The target is a GNAT family N-acetyltransferase from Tsukamurella, and the starting design is an 81-residue minibinder.

Target sequence: MHIETARLHLSPAAAHPGESDGRFHIVDRHSRRTLGRIALRASRHSRARGLELSYAVADAHRRRGFCAEAAHALVGHAFEHGLTGRVYASTAWSNLASRRVLAGLGMHQLDIAMLDWESLQGEVDLGDEAEADLTPYARVEYELHRADWLARPAAHRPAFRAARPA

Starting design: MKKLDLRLRPDRDKNYRLYLNGYLVDEGQFESEEDALLHFIDGQKAIIEAVKKGIIDPETGEVDLEKFKELVKKYKEKRNQ

Structure prediction before any mutation:
Amino acid sequence: MHIETARLHLSPAAAHPGESDGRFHIVDRHSRRTLGRIALRASRHSRARGLELSYAVADAHRRRGFCAEAAHALVGHAFEHGLTGRVYASTAWSNLASRRVLAGLGMHQLDIAMLDWESLQGEVDLGDEAEADLTPYARVEYELHRADWLARPAAHRPAFRAARPA
Amino acid sequence: MKKLDLRLRPDRDKNYRLYLNGYLVDEGQFESEEDALLHFIDGQKAIIEAVKKGIIDPETGEVDLEKFKELVKKYKEKRNQ
Repeated sequence: MHIETARLHLSPAAAHPGESDGRFHIVDRHSRRTLGRIALRASRHSRARGLELSYAVADAHRRRGFCAEAAHALVGHAFEHGLTGRVYASTAWSNLASRRVLAGLGMHQLDIAMLDWESLQGEVDLGDEAEADLTPYARVEYELHRADWLARPAAHRPAFRAARPA
Repeated sequence: MKKLDLRLRPDRDKNYRLYLNGYLVDEGQFESEEDALLHFIDGQKAIIEAVKKGIIDPETGEVDLEKFKELVKKYKEKRNQ
């Protein structure tokens, strides 16, 4: 399954041709360059079943709205086709650009996860916690319900369509 | 199951609540999220010390809540000096 927007082509990044595991390359339609990756995959969130949104655009291509455009298309496709009732996302508290993308999708902020113990064990000397800087480990969680997406005015649902392989 | 889960929950009226493994361990009101985060960052440091002191068992998630709350208070007092 491929999705096309005004500037982008979301091309499946599955390990096998014709399979879908919810991962996509973000491709510029004009230059055919790969700008980054986006995924919508089974979420481990305990609150309710849903898909988790994640994305990354290469540094050279940031701040041009590519993540927002890709996320609108992928999330919109999933909601419009009934693939999920909920989408979750999280990002570092200090990642203002990502937080703006998530807010622009209409996602609602949930908790701030103040500690990821599993990640921390591998990166911090626990023998001297007084010197540890734990601020980078705070993550903001977000949620969006299908009903809320579908109730939005059409002007806030970006245009996209199923497309042929790039 | 998550073994250690520290969460800051924003609520209405600028209220924020801090939960350790689902237990309320602190709360306050703040004008901004940044102010709240900076206020509660000491909870992260307290977790590391609590594990070292046996106040928290990181394998089971068991917590001596009263001792942990005292530890958070200690870190807050240090920050205010």

The binder's first strand pairs with a target strand, with backbone hydrogen bonds from binder L6 and L8 to target M114 and I112. Binder R7 and R9 form salt bridges with target D111, and R7 also reaches target E141. The binder's first helix runs from target W93 to a hydrophobic patch around target W117.

All structures and outcomes here are computed, and none has been confirmed by experiment. Each variant is compared with the reference, the best design up to that point.

## Variant 1: R7E

What happens when R7E reverses a charge on the binder's first strand?

Result: The modelled interaction gets far weaker. R7 forms salt bridges with target D111 and E141, whereas the variant cannot be placed reliably on the target. Glutamate probably repels the acidic pair that arginine attracts. R7 stays.

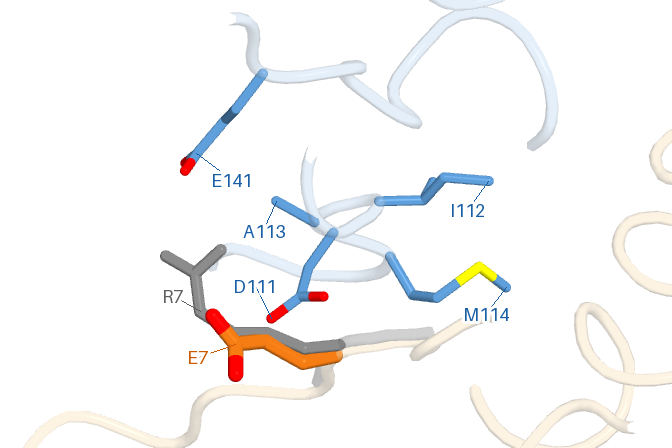
R7E is shown beside target D111, I112, A113, M114 and E141, with the old side chain gray, the new one orange and target residues blue. The close-ups each come from a single predicted structure, whose polar contacts are dashed; only those that persist from model to model count as bonds in the text.

## Variant 2: E34R

How does E34R, a charge reversal in the first helix, fare?

Result: The swap is predicted to be neutral and is not kept. Both side chains rest against target W93, suggesting that this contact depends little on charge. New contacts elsewhere, including a salt bridge from binder K3 to target E118, bring no net gain.

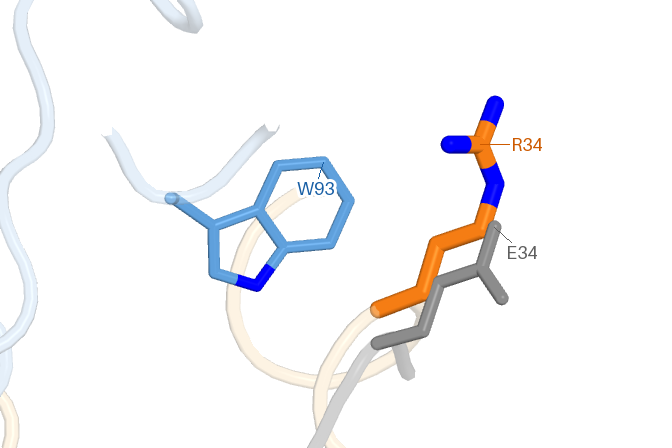
E34R is shown with target W93.

## Variant 3: L4I

Does L4I, which moves a side-chain branch in the loop before the first strand, make a difference?

Result: Predicted affinity rises, and this variant becomes the reference. Isoleucine lies against target W117 as leucine does, while binder Q44 gains contact with target L115. Branching nearer the backbone may seat this hydrophobic corner better, although the contacts change too little to establish a cause.

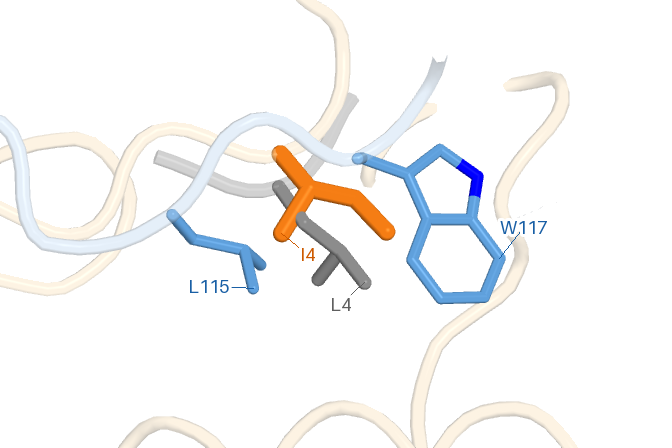
L4I is shown with target L115 and W117.

## Variant 4: L6I

What does the same exchange do within the first strand, as L6I?

Result: It scores below the reference, so L6 stays. Isoleucine keeps the backbone hydrogen bond and packing with target M114 and adds contact with target L115. However, binder R7 loses its salt bridge to target D111, and binder Q44 its hydrogen bond to the backbone of target L134. The altered shape may nudge these polar contacts out of alignment.

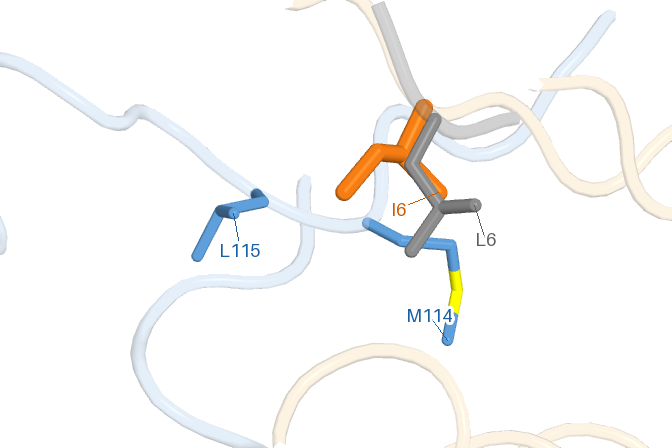
L6I is shown with target M114 and L115.

## Variant 5: D57N

What follows when D57N removes a negative charge from the loop after the first helix?

Result: Predicted binding is essentially unchanged, and the reference stands. Neither side chain makes lasting contact with the target, which probably explains the indifference.

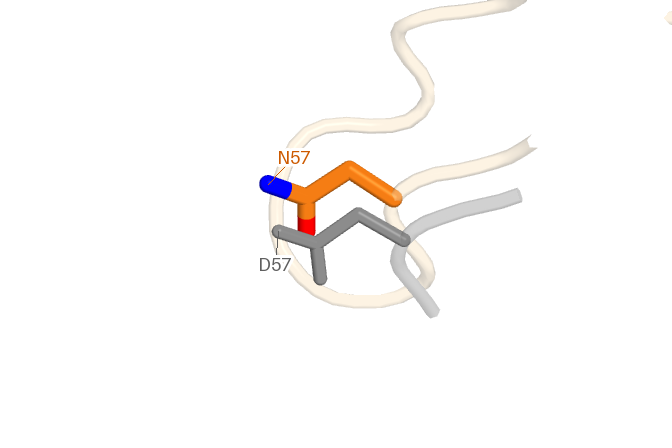
D57N is shown with no target residue near enough to draw.

## Variant 6: L8K

How does the design respond to L8K, which puts a positive charge in the first strand?

Result: The swap is predicted to be strongly deleterious and is dropped. L8 hydrogen-bonds through its backbone to target I112 and nestles against target I112 and M114. With lysine, no dependable bound arrangement emerges, plausibly because burying a charge among these nonpolar side chains is costly.

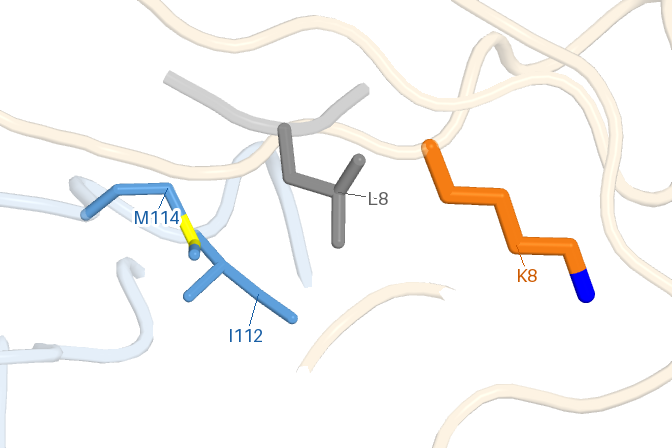
L8K is laid onto the earlier design's pose, with target I112 and M114.

## Variant 7: E34T

What is the effect of E34T, which places a short, uncharged residue in the first helix?

Result: It scores level with the reference, and E34 stays. Threonine touches target W93, just as glutamate and arginine do, so this position appears tolerant of both size and charge.

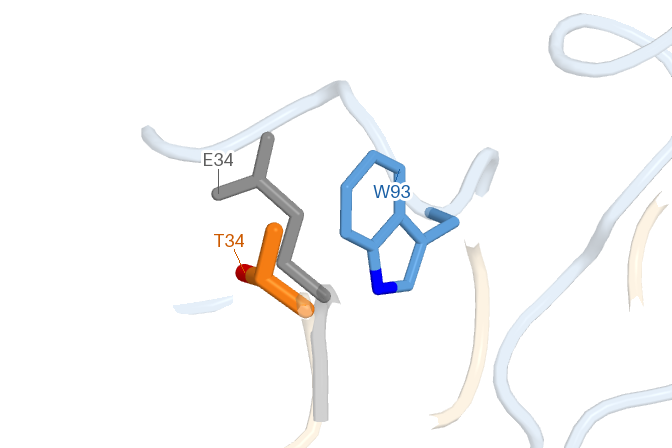
E34T is shown with target W93.

## Variant 8: E33V

What happens when E33V makes the neighbouring helix position hydrophobic?

Result: Predicted affinity holds steady, and the swap is not carried forward. E33 hydrogen-bonds to target W93 and Q109, forms a salt bridge with target R99 and touches target I112. Valine only leans on W93, while packing shifts elsewhere. The polar contacts may be worth little in competition with water, or new contacts from binder I4 and F40 may compensate.

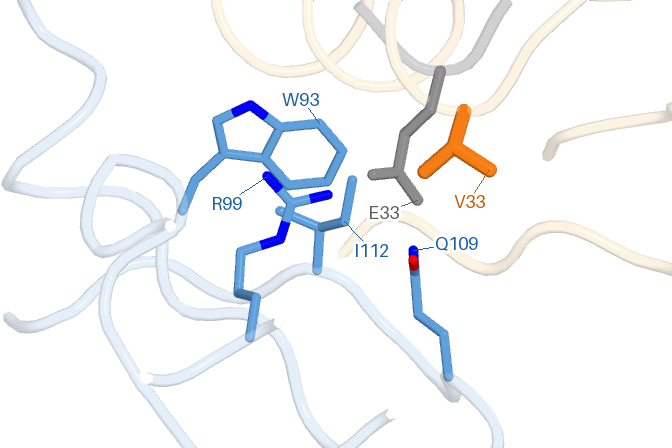
E33V is shown with target W93, R99, Q109 and I112.

## Variant 9: R7M

How does R7M, a long but uncharged replacement on the first strand, compare?

Result: It is predicted to diminish binding, so R7 remains. Methionine touches target D111, I112 and A113 but cannot form arginine's salt bridges to target D111 and E141. Together with the larger predicted loss for R7E, this suggests that the site prefers positive to neutral, and neutral to negative.

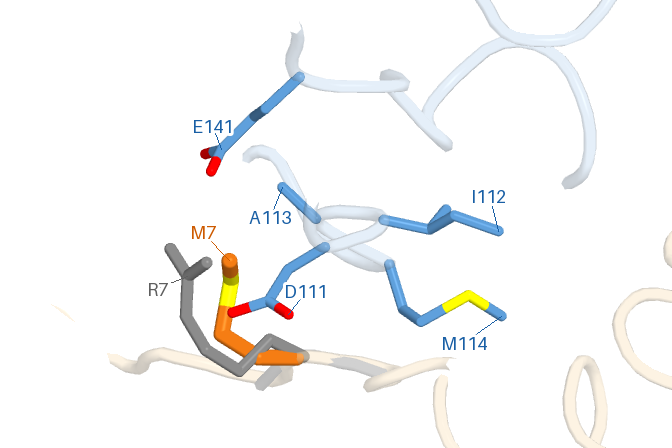
R7M is shown with target D111, I112, A113, M114 and E141.

## Variant 10: P10K

Does exchanging a rigid proline for a flexible lysine in the first strand, P10K, matter?

Result: The modelled interaction is about as strong as before, and P10 stays. Proline only grazes target Q109, L110 and D111, and lysine finds no steady partner. The position seems peripheral to the interface.

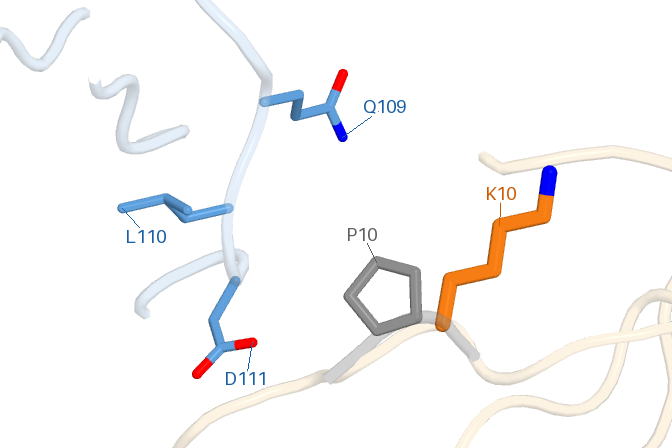
P10K is shown with target Q109, L110 and D111.

## Variant 11: I48F

What comes of I48F, which adds an aromatic ring to the first helix?

Result: The predicted effect is neutral, and I48 is retained. Isoleucine contacts target L120 and L126, while phenylalanine meets target V124, L126 and L134. Binder K52 gains a salt bridge with target D128, but binder Q44 loses contact with target L115. This looks like a trade between comparable ways of filling a hydrophobic patch.

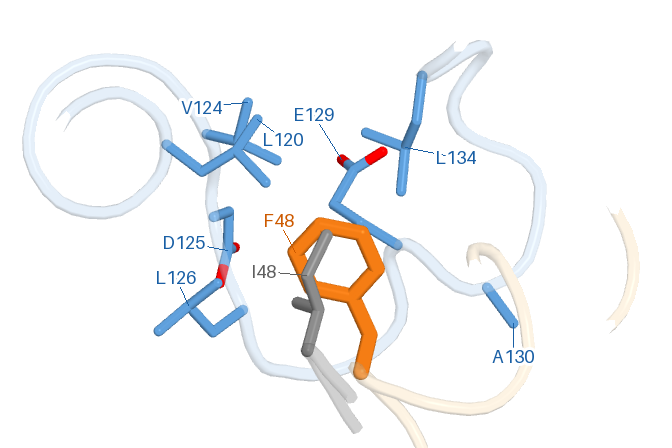
I48F is shown among target residues including L120, V124, L126 and L134.

## Variant 12: K2R

What does K2R, which preserves a positive charge in the N-terminal loop, do?

Result: It scores about the same as the reference and is not adopted. Neither residue engages the target consistently, and an added contact between binder K45 and target A130 makes no evident difference.

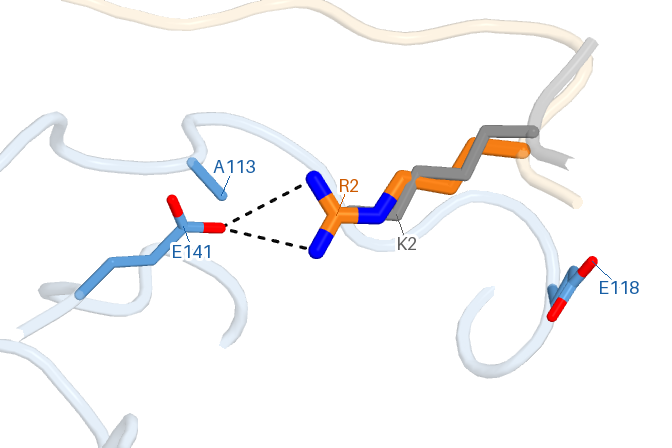
K2R is shown with target A113, E118 and E141.

## Variant 13: A36L

How does A36L, which enlarges a small side chain in the first helix, affect the design?

Result: The modelled interaction gets stronger, making L4I/A36L the reference. Alanine has no steady target contact, whereas leucine reaches target I112. Other contacts rearrange: binder I4 gains target M114, binder L8 loses it, and binder E33 gives up its hydrogen bond to target W93. The extra hydrophobic cover over I112 is a likely source of the gain.

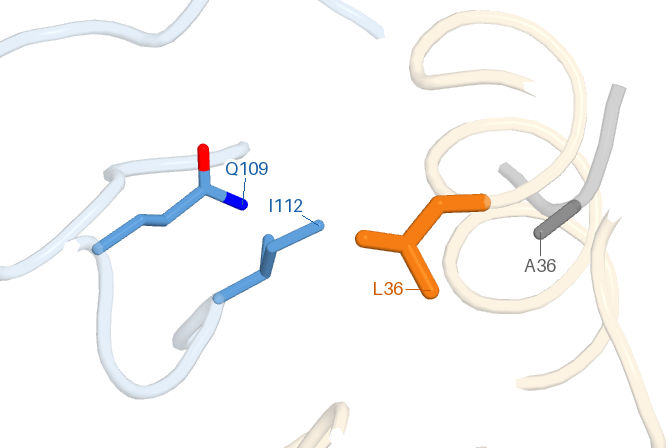
A36L is shown with target Q109 and I112.

## Variant 14: L6A

What happens when L6A shortens a first-strand side chain to a methyl group?

Result: Predicted affinity falls sharply, and L6 stays. Alanine preserves the backbone hydrogen bond to target M114 but loses leucine's packing against it. Binder L8 also loses its packing with target I112, and binder Q44 its hydrogen bond to target L134. Taken with L6I, this suggests that both leucine's bulk and its shape matter.

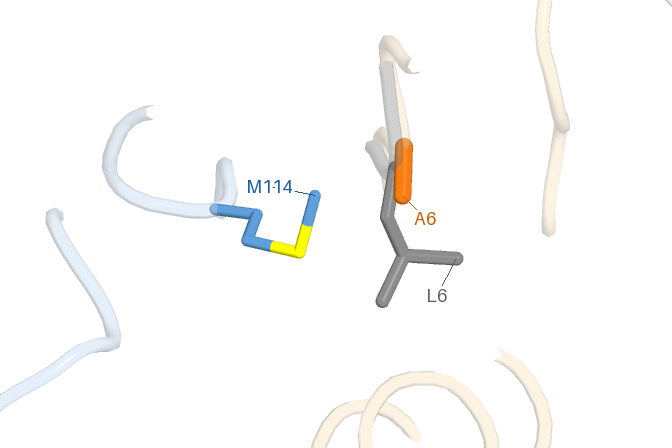
L6A is shown with target M114.

## Variant 15: K52R

Does K52R, late in the first helix, change the outcome?

Result: The swap is predicted to be neutral, so K52 remains. Arginine keeps the salt bridge to target E129 without lysine's packing against target V124 and E129. That packing seems to contribute little here.

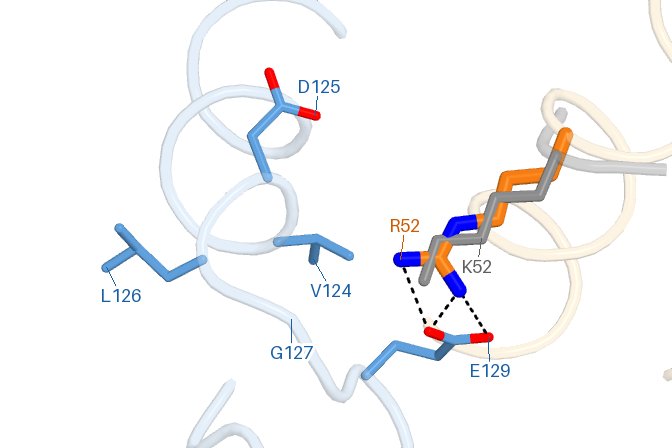
K52R is shown with target V124, D125, L126, G127 and E129.

## Variant 16: L8Y

How does L8Y, which brings an aromatic side chain to the first strand, fare?

Result: It scores far below the reference and is discarded. The backbone hydrogen bond to target I112 survives, but leucine's packing against that residue is lost, as is the hydrogen bond from binder Q44 to target L134. With lysine also predicted to be deleterious, the site appears to prefer a compact, nonpolar side chain.

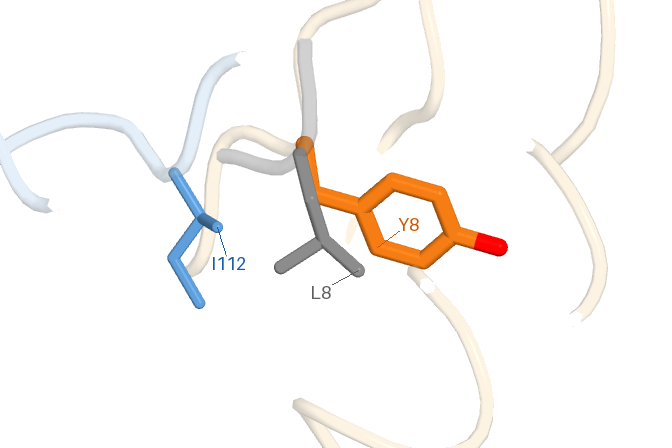
L8Y is shown with target I112.

## Variant 17: E33D

What is the effect of E33D, which shortens an acidic side chain in the first helix?

Result: Predicted affinity is about the same, and E33 stays. Aspartate retains both the contact with target W93 and the salt bridge to target R99. Since valine is also tolerated, that bridge seems optional.

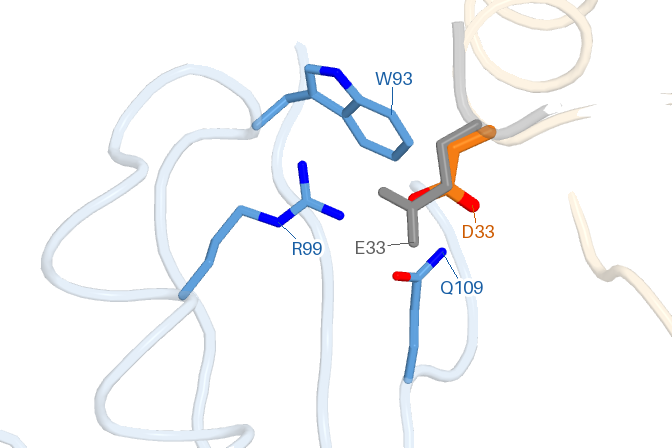
E33D is shown with target W93, R99 and Q109.

## The final design

The best design is L4I/A36L, from variant 13, and its modelled interaction is far stronger than that of the starting design. Its interface is predicted with confidence.

Final sequence: MKKIDLRLRPDRDKNYRLYLNGYLVDEGQFESEEDLLLHFIDGQKAIIEAVKKGIIDPETGEVDLEKFKELVKKYKEKRNQ

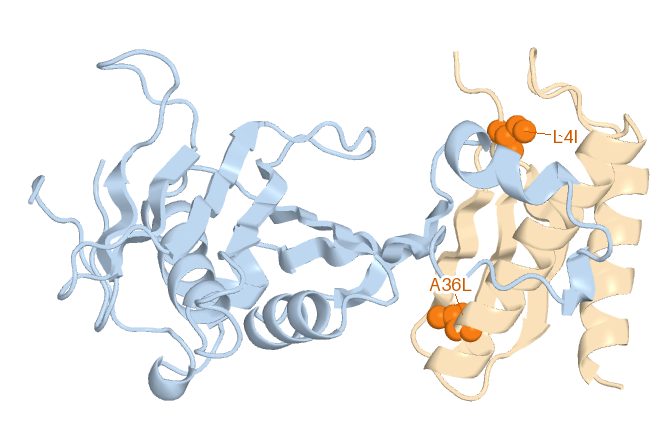
The whole final complex is shown with the target pale blue, the binder pale orange and the side chains changed by L4I/A36L as orange spheres.

## What this target wants from a binder

The predictions favor a binder strand paired with target I112 and M114, with leucine at binder positions 6 and 8. Between them, they favor a positive side chain, R7, facing target D111 and E141. Isoleucine is preferred to leucine at binder position 4, against target W117, and leucine to alanine at position 36, against target I112.

In the final model, binder L37, F40, I47, I48 and V51 extend the hydrophobic surface, and binder Q44 hydrogen-bonds to the backbone of target L134 and Y137. Of these, only position 48 is varied, and it also accepts phenylalanine. Binder positions 2, 10, 33, 34, 52 and 57 tolerate the swaps tried without predicted benefit.

The predictions argue against removing or reversing the charge at binder position 7, shrinking position 6 or branching it near the backbone, and putting a charged or bulky polar residue at position 8. Backbone pairing alone appears insufficient: the side chains along the strand must also match the target in shape and charge.